Designing a nanobody against Pcc1

The target is transcription factor Pcc1 from a Candidatus Lokiarchaeota archaeon: MSEISNYTIESRVKFNFSTSKLCNLSYNSFSPEMRDLDTKRSKTTMEKRDNSLIFTIQATDITAFRASVNDLIMFGKIIDDCMEIINNP

The starting binder is a nanobody of 117 residues: QVQLQESGGGLVQAGGSLRLSCKASGIILRRYAVTWYRQAPGKERELVALILSEELAKTVDSVKGRFTISRDNVQNTVYLEMNNLKPEDTAVYYCNAMHKLRALEYWGQGTQVTVSS

Predicted structure:
Amino acid sequence: MSEISNYTIESRVKFNFSTSKLCNLSYNSFSPEMRDLDTKRSKTTMEKRDNSLIFTIQATDITAFRASVNDLIMFGKIIDDCMEIINNP
Amino acid sequence: QVQLQESGGGLVQAGGSLRLSCKASGIILRRYAVTWYRQAPGKERELVALILSEELAKTVDSVKGRFTISRDNVQNTVYLEMNNLKPEDTAVYYCNAMHKLRALEYWGQGTQVTVSS
């Protein structure tokens, strides 16, 4: 029976927000959904620090890692749209 | 199967009101950022309004004070209330749902809004 590594790839992705209000609202909106990101091959954790959200991705292989990064890119799109609307009245 | 169904478009005189609906099946809209876009003939599609949560529901400046985006979680539906409509609001309006944390995106087929002068 082969041993399975916990992960072979680890990365951190930081999203900086223009205001603490937007950061807090985004954190609260995403926190309930975080448990749905985890798979057998990838774990993602989120923490809030200052005006930033920091995601740590741990994946067992590059295919699982790519899928997790793609998810975060779509999250980034949402945040960009929110900041664009708020900052460009 | 995931579907977004827009409704509520039509022909209305300037100054009138419409309420667009985007009803989802196969997904729970609360887990998605929902955006209304519009596209007039010969123009690029433009963002109109976005709702991420009840506290993050915003419209672009050009429709501020006239359009309101809201969500009904029981009906799994997002609305765009459009008041004081102007001819320049004439466009096909599209509903877009983008999952908050996964690379999942869905589009409706669009609903025509025509505002006559």
């Amino acid at each position: 029976m082969s041993e399975i590594s916990n992960y072979t790839i680890e990365s951190r992705v930081k999203f900086n927000f223009s205001t603490s209000k937007l950061c807090n609202l985004s954190y609260n909106s995403f926190s309930p959904e975080m448990r749905d990101l985890d798979t057998k091959r990838s774990k993602t954790t989120m923490e809030k620090r200052d005006n930033s959200l920091i995601f740590t991705i741990q994946a067992t292989d590059i295919t699982a890692f790519r899928a997790s990064v793609n998810d975060l890119i779509m999250f980034g799109k949402i945040i960009d749209d929110c900041m664009e609307i708020i900052n460009n009245p | 199967q995931v579907q977004l169904q827009e409704s509520g478009g039509g022909l209305v005189q300037a100054g009138g009101s419409l309420r667009l609906s985007c009803k989802a099946s196969g997904i729970i809209l609360r887990r998605y950022a929902v955006t209304w876009y519009r596209q007039a003939p010969g123009k690029e599609r433009e963002l109109v309004a976005l709702i991420l949560s009840e506290e993050l529901a915003k419209t672009v400046d050009s429709v501020k004070g006239r359009f309101t985006i809201s969500r009904d979680n029981v009906q799994n539906t997002v609305y765009l209330e459009m008041n004081n409509l102007k001819p320049e609001d004439t466009a096909v309006y599209y509903c877009n749902a983008m999952h908050k944390l996964r690379a999942l995106e869905y589009w409706g087929q669009g609903t025509q809004v025509t505002v006559s002068s």

The site lies mostly on the target's helices, along the stretches K21 to L37 and N70 to I86. It mixes oily side chains, such as F30 and I78, with charged ones, such as E33 and K77.

Residues are numbered sequentially along each chain, not by an antibody scheme, and CDR1 to CDR3 are the nanobody's binding loops. Every structure and outcome here is a computer prediction, not a measurement. Each round edits the current lead, the best design so far, beginning with a starting binder that the model cannot place reliably on Pcc1.

Round 1. Put simply, K to S at position 100 is predicted to make this binder stick less tightly. The edit trades a long, positive CDR3 side chain for a small polar one. Neither version docks convincingly, so contacts cannot explain the drop.

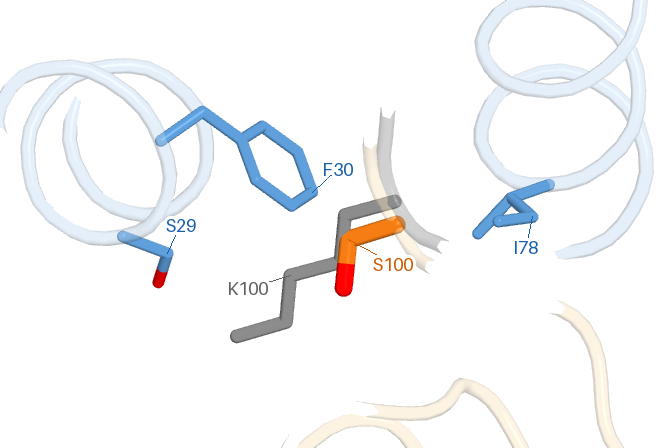
K to S at position 100, with the old side chain gray, the new one orange, and target residues S29, F30 and I78 blue. These views use one predicted model apiece and draw its polar contacts as dashes; the text goes by what most predictions agree on, which may be fewer bonds.

Round 2. If we introduce L to D at position 50, we can expect looser binding. An oily CDR2 residue becomes an acid, which is generally costly to bury. Without a dependable model of the complex, that explanation is only a guess.

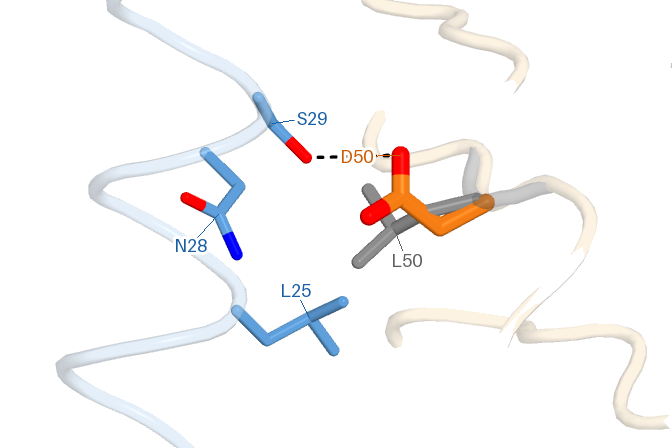
L to D at position 50 near target L25, N28 and S29, with the old binder overlaid on the new pose.

Round 3. Introducing L to K at position 52 and L to D at position 56 lowers the predicted affinity. CDR2 gives up two leucines for charged residues, perhaps losing useful oily surface, though the binder's placement remains uncertain.

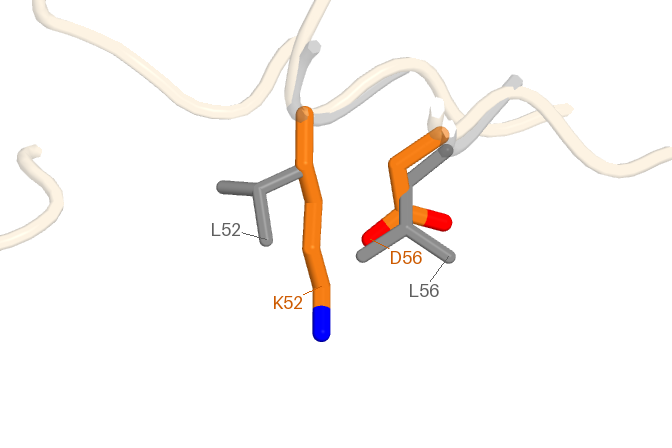
L to K at position 52 and L to D at position 56, with the old binder overlaid on the new pose.

Round 4. With R to Y at position 31, E to M at position 55, L to S at position 56 and L to F at position 101, computed binding trails that of the current lead. All three loops change, and there are no trustworthy contacts to single out a cause.

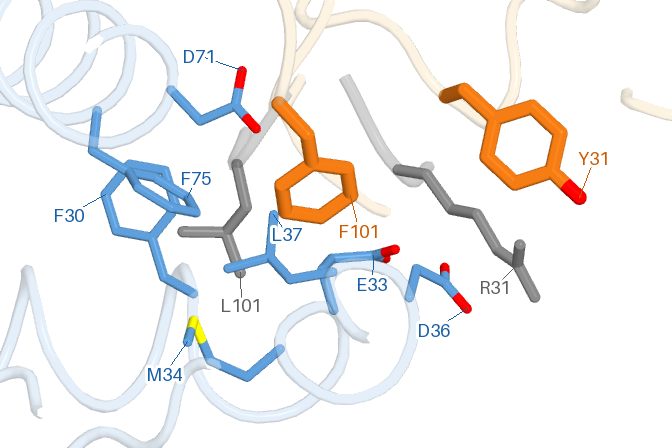
L to F at position 101 and R to Y at position 31, with target residues including F30, E33 and D36.

Round 5. The modelled interaction between the target and the variant with R to K at position 31 is essentially unaffected. This CDR1 swap preserves a long, positive side chain, which may be why. The docking stays unresolved, and the starting binder remains the current lead.

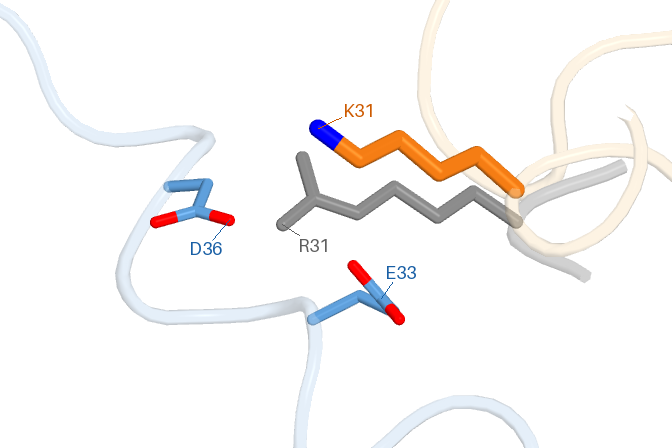
R to K at position 31, with target E33 and D36.

Round 6. Put simply, K to L at position 58 is predicted to make this binder stick far more tightly. The nanobody now takes a well-defined position, with L58 in CDR2 resting against target C82, I85 and I86. Leucine probably suits this water-avoiding patch because it can cover it without burying a charge, as lysine might have to. This variant becomes the current lead.

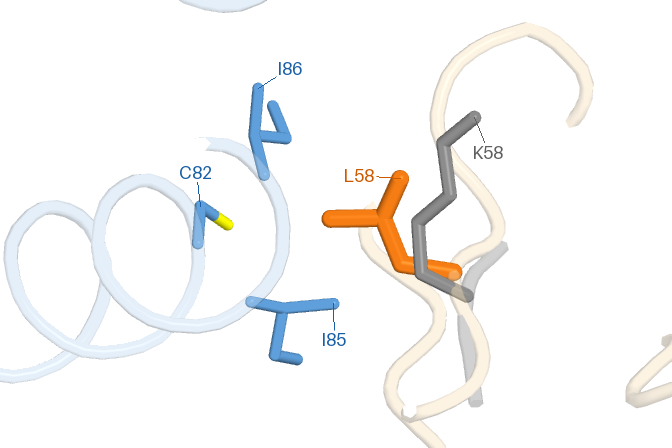
K to L at position 58, with target C82, I85 and I86.

Round 7. If we introduce E to I at position 55, L to S at position 56, L to H at position 101 and A to V at position 103, we can expect much looser binding. The defined docking is lost. In the current lead, L56 meets target L22 and L25, while L101 meets target F30, E33, M34 and L37. More polar replacements plausibly weaken both largely oily contacts, although no edit is tested alone.

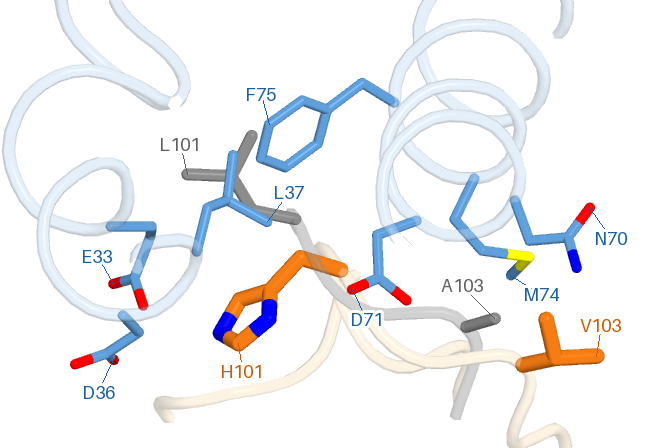
L to H at position 101 and A to V at position 103, with target residues including E33, L37 and N70.

Round 8. Introducing R to N at position 31, L to W at position 58, T to L at position 59 and L to Y at position 101 sharply lowers the predicted affinity. The binder no longer settles in place. Asparagine cannot reproduce R31's salt bridges to target E33 and D36, and tryptophan may be too bulky for the patch L58 covers, but the effects cannot be separated.

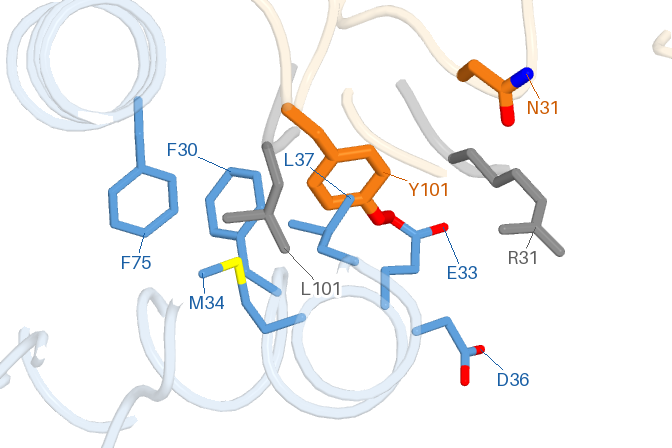
L to Y at position 101 and R to N at position 31, with target residues including F30, E33 and D36.

Round 9. With V to L at position 34, computed binding resembles that of the current lead. Neither side chain at this CDR1 position makes lasting contact with Pcc1, which likely explains why the extra carbon matters so little. The edit is not kept.

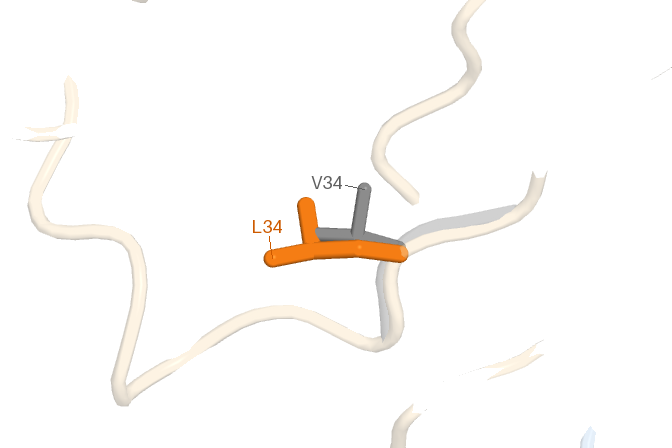
V to L at position 34, with no target residue near enough to draw.

Round 10. With L to F at position 52, T to D at position 59, L to M at position 101 and A to D at position 103, the modelled interaction suffers badly. No reliable placement survives. A103 had been lying against target N70 and making a backbone hydrogen bond to target D71, so an aspartate there may be repelled by that acid. The other edits could also contribute.

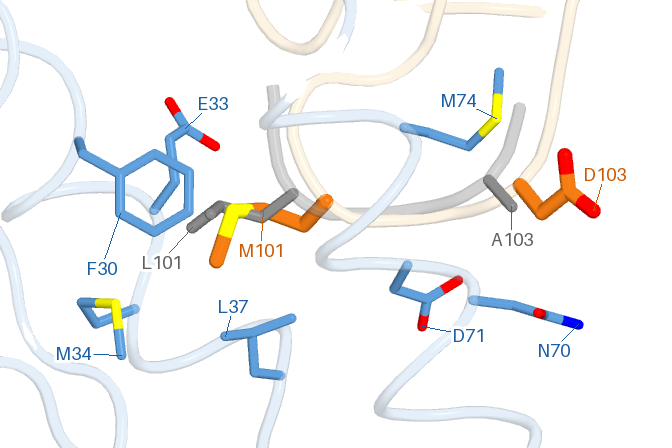
L to M at position 101 and A to D at position 103, with target residues including F30, N70 and D71.

Round 11. Put simply, L to F at position 101 is predicted to leave this binder sticking about as before. The CDR3 ring keeps leucine's partners and also reaches target F55 and F75. Nearby, K100 gains a hydrogen bond to the backbone of target S29, while A103 picks up target M74 but loses its bond to D71. Gains and losses may cancel, and the current lead stays.

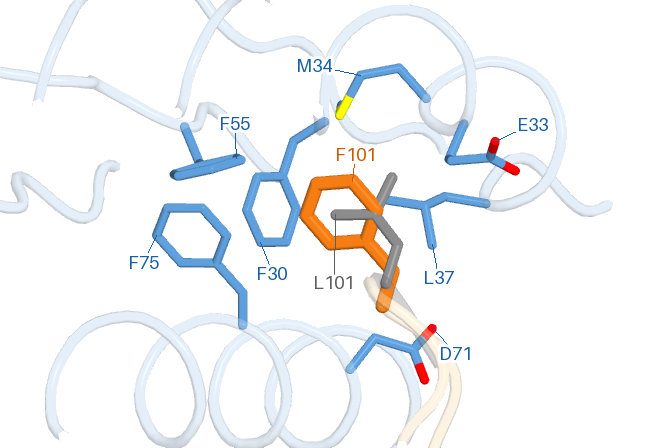
L to F at position 101, with target residues including F30, F55 and F75.

Round 12. If we introduce A to V at position 33 and K to H at position 100, we can expect looser binding. Position 33 still touches target I78, and position 100 switches its hydrogen bond from target S29 to E33. Binder Y37 gains a bond to target K77, but R31 loses its salt bridge to target E33, and L52 its packing against target S29 and I78. Those indirect losses may outweigh the gain.

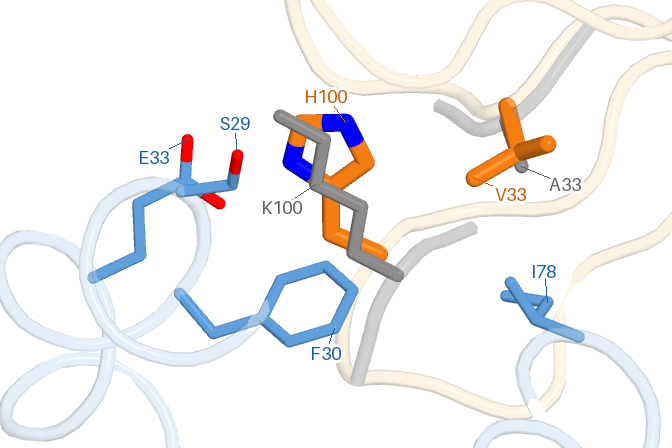
K to H at position 100 and A to V at position 33, with target S29, F30, E33 and I78.

Round 13. Introducing L to I at position 56, L to F at position 58, A to P at position 103 and E to R at position 105 greatly lowers the predicted affinity. The binder shifts. I56 loses target L22, F58 retains only I86 of its target patch, and P103, which has no backbone NH to donate, lets go of target N70 and D71. Positions 56 and 58 stay oily yet touch less, suggesting that shape matters too.

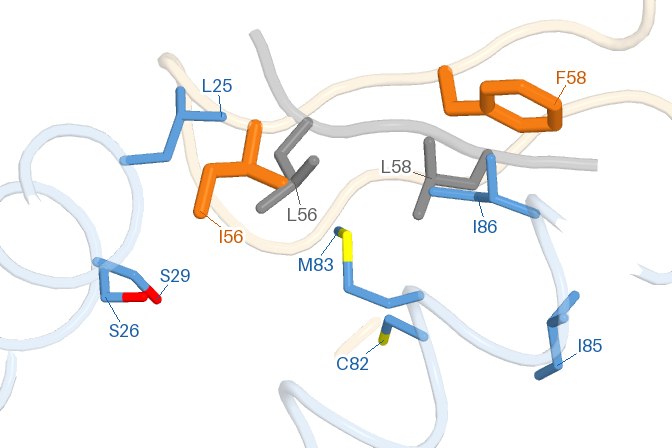
L to I at position 56 and L to F at position 58, with target residues including L25, C82 and I86.

Round 14. With L to Y at position 52 and E to D at position 54, computed binding surpasses that of the current lead. In CDR2, L52 lay against target S29, F30 and I78. Tyrosine instead spans target L22, I78, I79 and C82 and hydrogen bonds to S26, a good use of an oily ring with a polar tip. Position 54 makes no stable contact either way, so tyrosine is the likelier contributor, though it is not tested alone. Both edits carry forward.

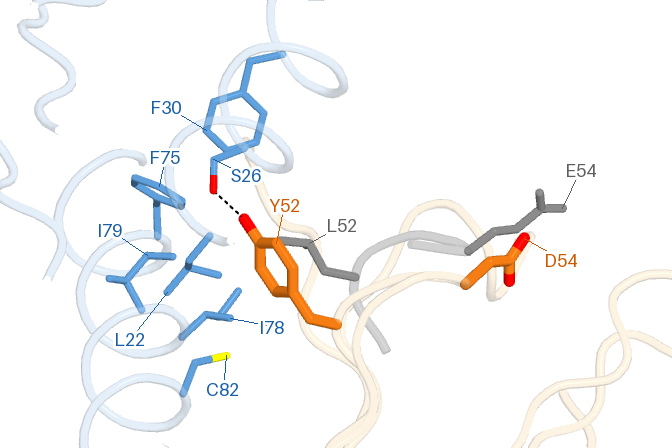
L to Y at position 52 and E to D at position 54, with target residues including L22, S26 and I79.

Round 15. With R to N at position 31, A to P at position 57, M to R at position 98 and L to F at position 101, the modelled interaction benefits. R98 in CDR3 keeps methionine's contacts with target M74, K77 and I78 and adds a salt bridge to D81. That may offset both its closeness to the positive K77 and the loss of R31's bridge to target E33. F101 lies against target S29, F30 and E33, while N31 and P57 have no steady partners. All four edits enter the current lead, their separate contributions unknown.

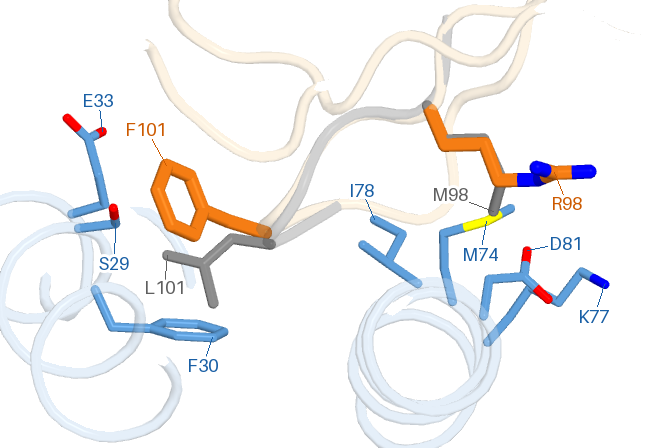
L to F at position 101 and M to R at position 98, with target residues including F30, K77 and D81.

Round 16. Put simply, A to V at position 33, Y to W at position 52, S to A at position 53 and R to Y at position 102 are predicted to make this binder stick far less tightly. Its placement becomes uncertain. Tryptophan lacks tyrosine's hydroxyl and may forfeit the bond to target S26, while replacing R102 could disturb its hold on target L37 and the D36 backbone.

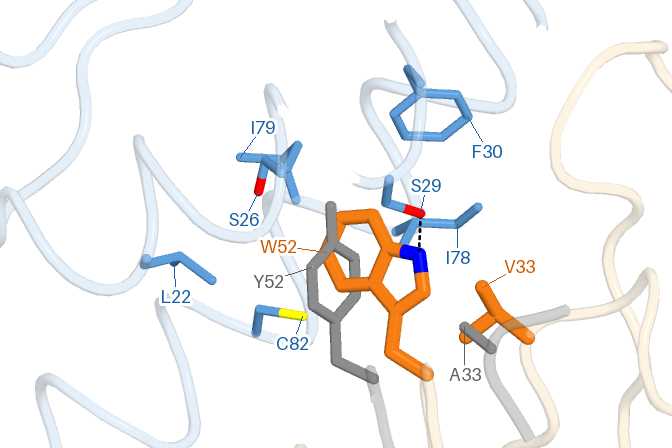
Y to W at position 52 and A to V at position 33, with target residues including L22, S26 and I78.

Round 17. If we introduce L to A at position 50, T to R at position 59, R to L at position 98 and A to K at position 103, we can expect much looser binding. The model finds no convincing fit. Alanine may be too short to reach target C82 as L50 does, and leucine cannot form R98's salt bridge to target D81, though neither effect is isolated.

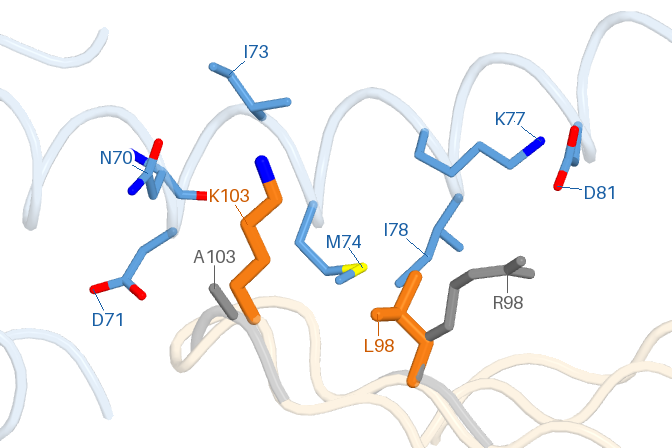
R to L at position 98 and A to K at position 103, overlaid on the earlier pose, with target residues including D71, K77 and D81.

Round 18. Introducing R to E at position 98 and E to H at position 105 steeply lowers the predicted affinity. Of arginine's target partners, E98 keeps only I78, and H105 loses a glancing contact with target M74. An acid might look like a match for target K77, but no salt bridge forms, and neighboring D81 probably repels it.

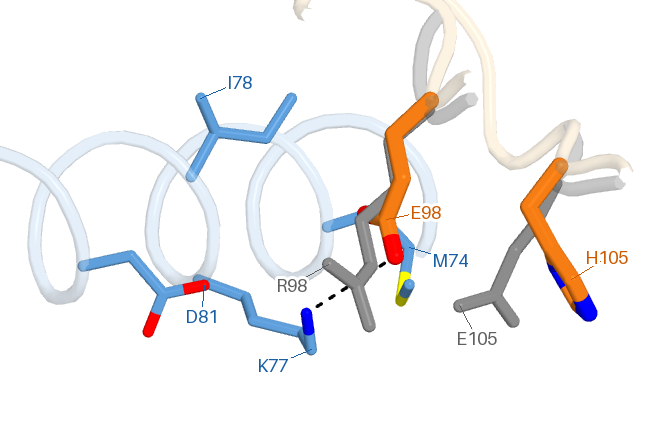
R to E at position 98 and E to H at position 105, with target M74, K77, I78 and D81.

Round 19. With S to N at position 53 and R to I at position 98, the modelled interaction suffers. Position 53 only grazes Pcc1 either way. I98 still lies against target M74, K77 and I78 but cannot pair with D81, suggesting that arginine's charge adds something beyond packing. Binder Y52 also loses target C82, and binder E55 its backbone bond to target K21. Neither edit is kept.

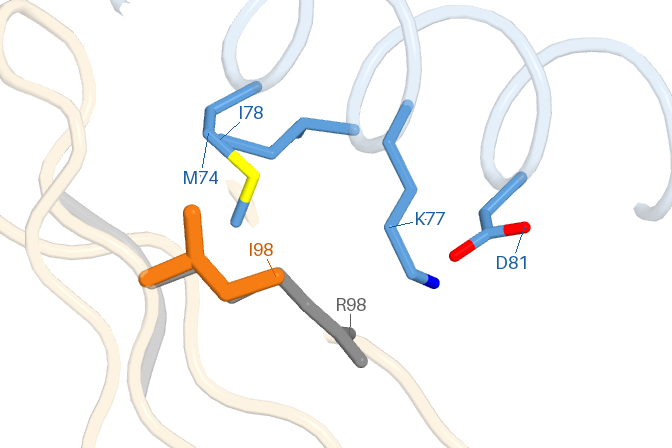
R to I at position 98, with target M74, K77, I78 and D81.

The best design overall comes from round 15 and is predicted to bind far better than the start: QVQLQESGGGLVQAGGSLRLSCKASGIILRNYAVTWYRQAPGKERELVALIYSDELPLTVDSVKGRFTISRDNVQNTVYLEMNNLKPEDTAVYYCNARHKFRALEYWGQGTQVTVSS

It carries N31, Y52, D54, P57, L58, R98 and F101, and its interface is modelled with confidence.

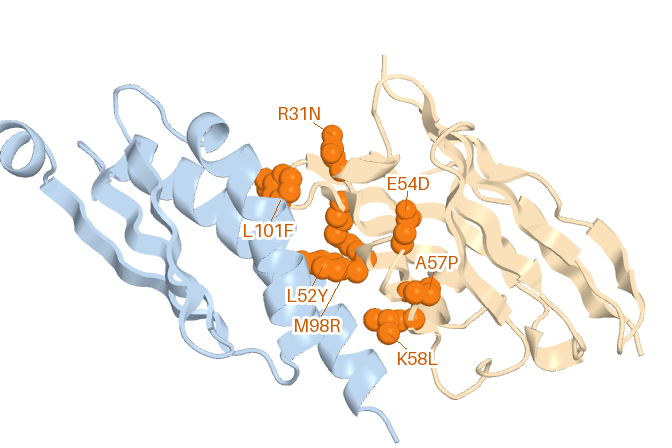
The final complex, with the target pale blue, the binder pale orange, and side chains that differ from the start as orange spheres.

So what does Pcc1 want from a binder? The predictions most clearly favor leucine at position 58, covering target C82, I85 and I86, since this is the only gain traced to a single edit. Binder L47, L50, L56 and A33 extend the oily contact. They also favor designs with tyrosine at 52, which touches both helical stretches and bonds to target S26, and arginine at 98, which packs along target M74, K77 and I78 while pairing with D81.

Further along CDR3, the predictions accept leucine or phenylalanine at 101 against target F30. The favored designs keep R102 beside target D36 and L37, and a small alanine at 103 beside target N70 and D71.

The predictions disfavor lysine at 58. Less certainly, because these edits come in groups, they also disfavor large rings at 58, polar residues at 56, an acid or a purely oily replacement for arginine at 98, and charge or proline at 103. Overall, they favor well-fitted oily side chains on the target's oily patches, with polar groups placed where a partner is waiting.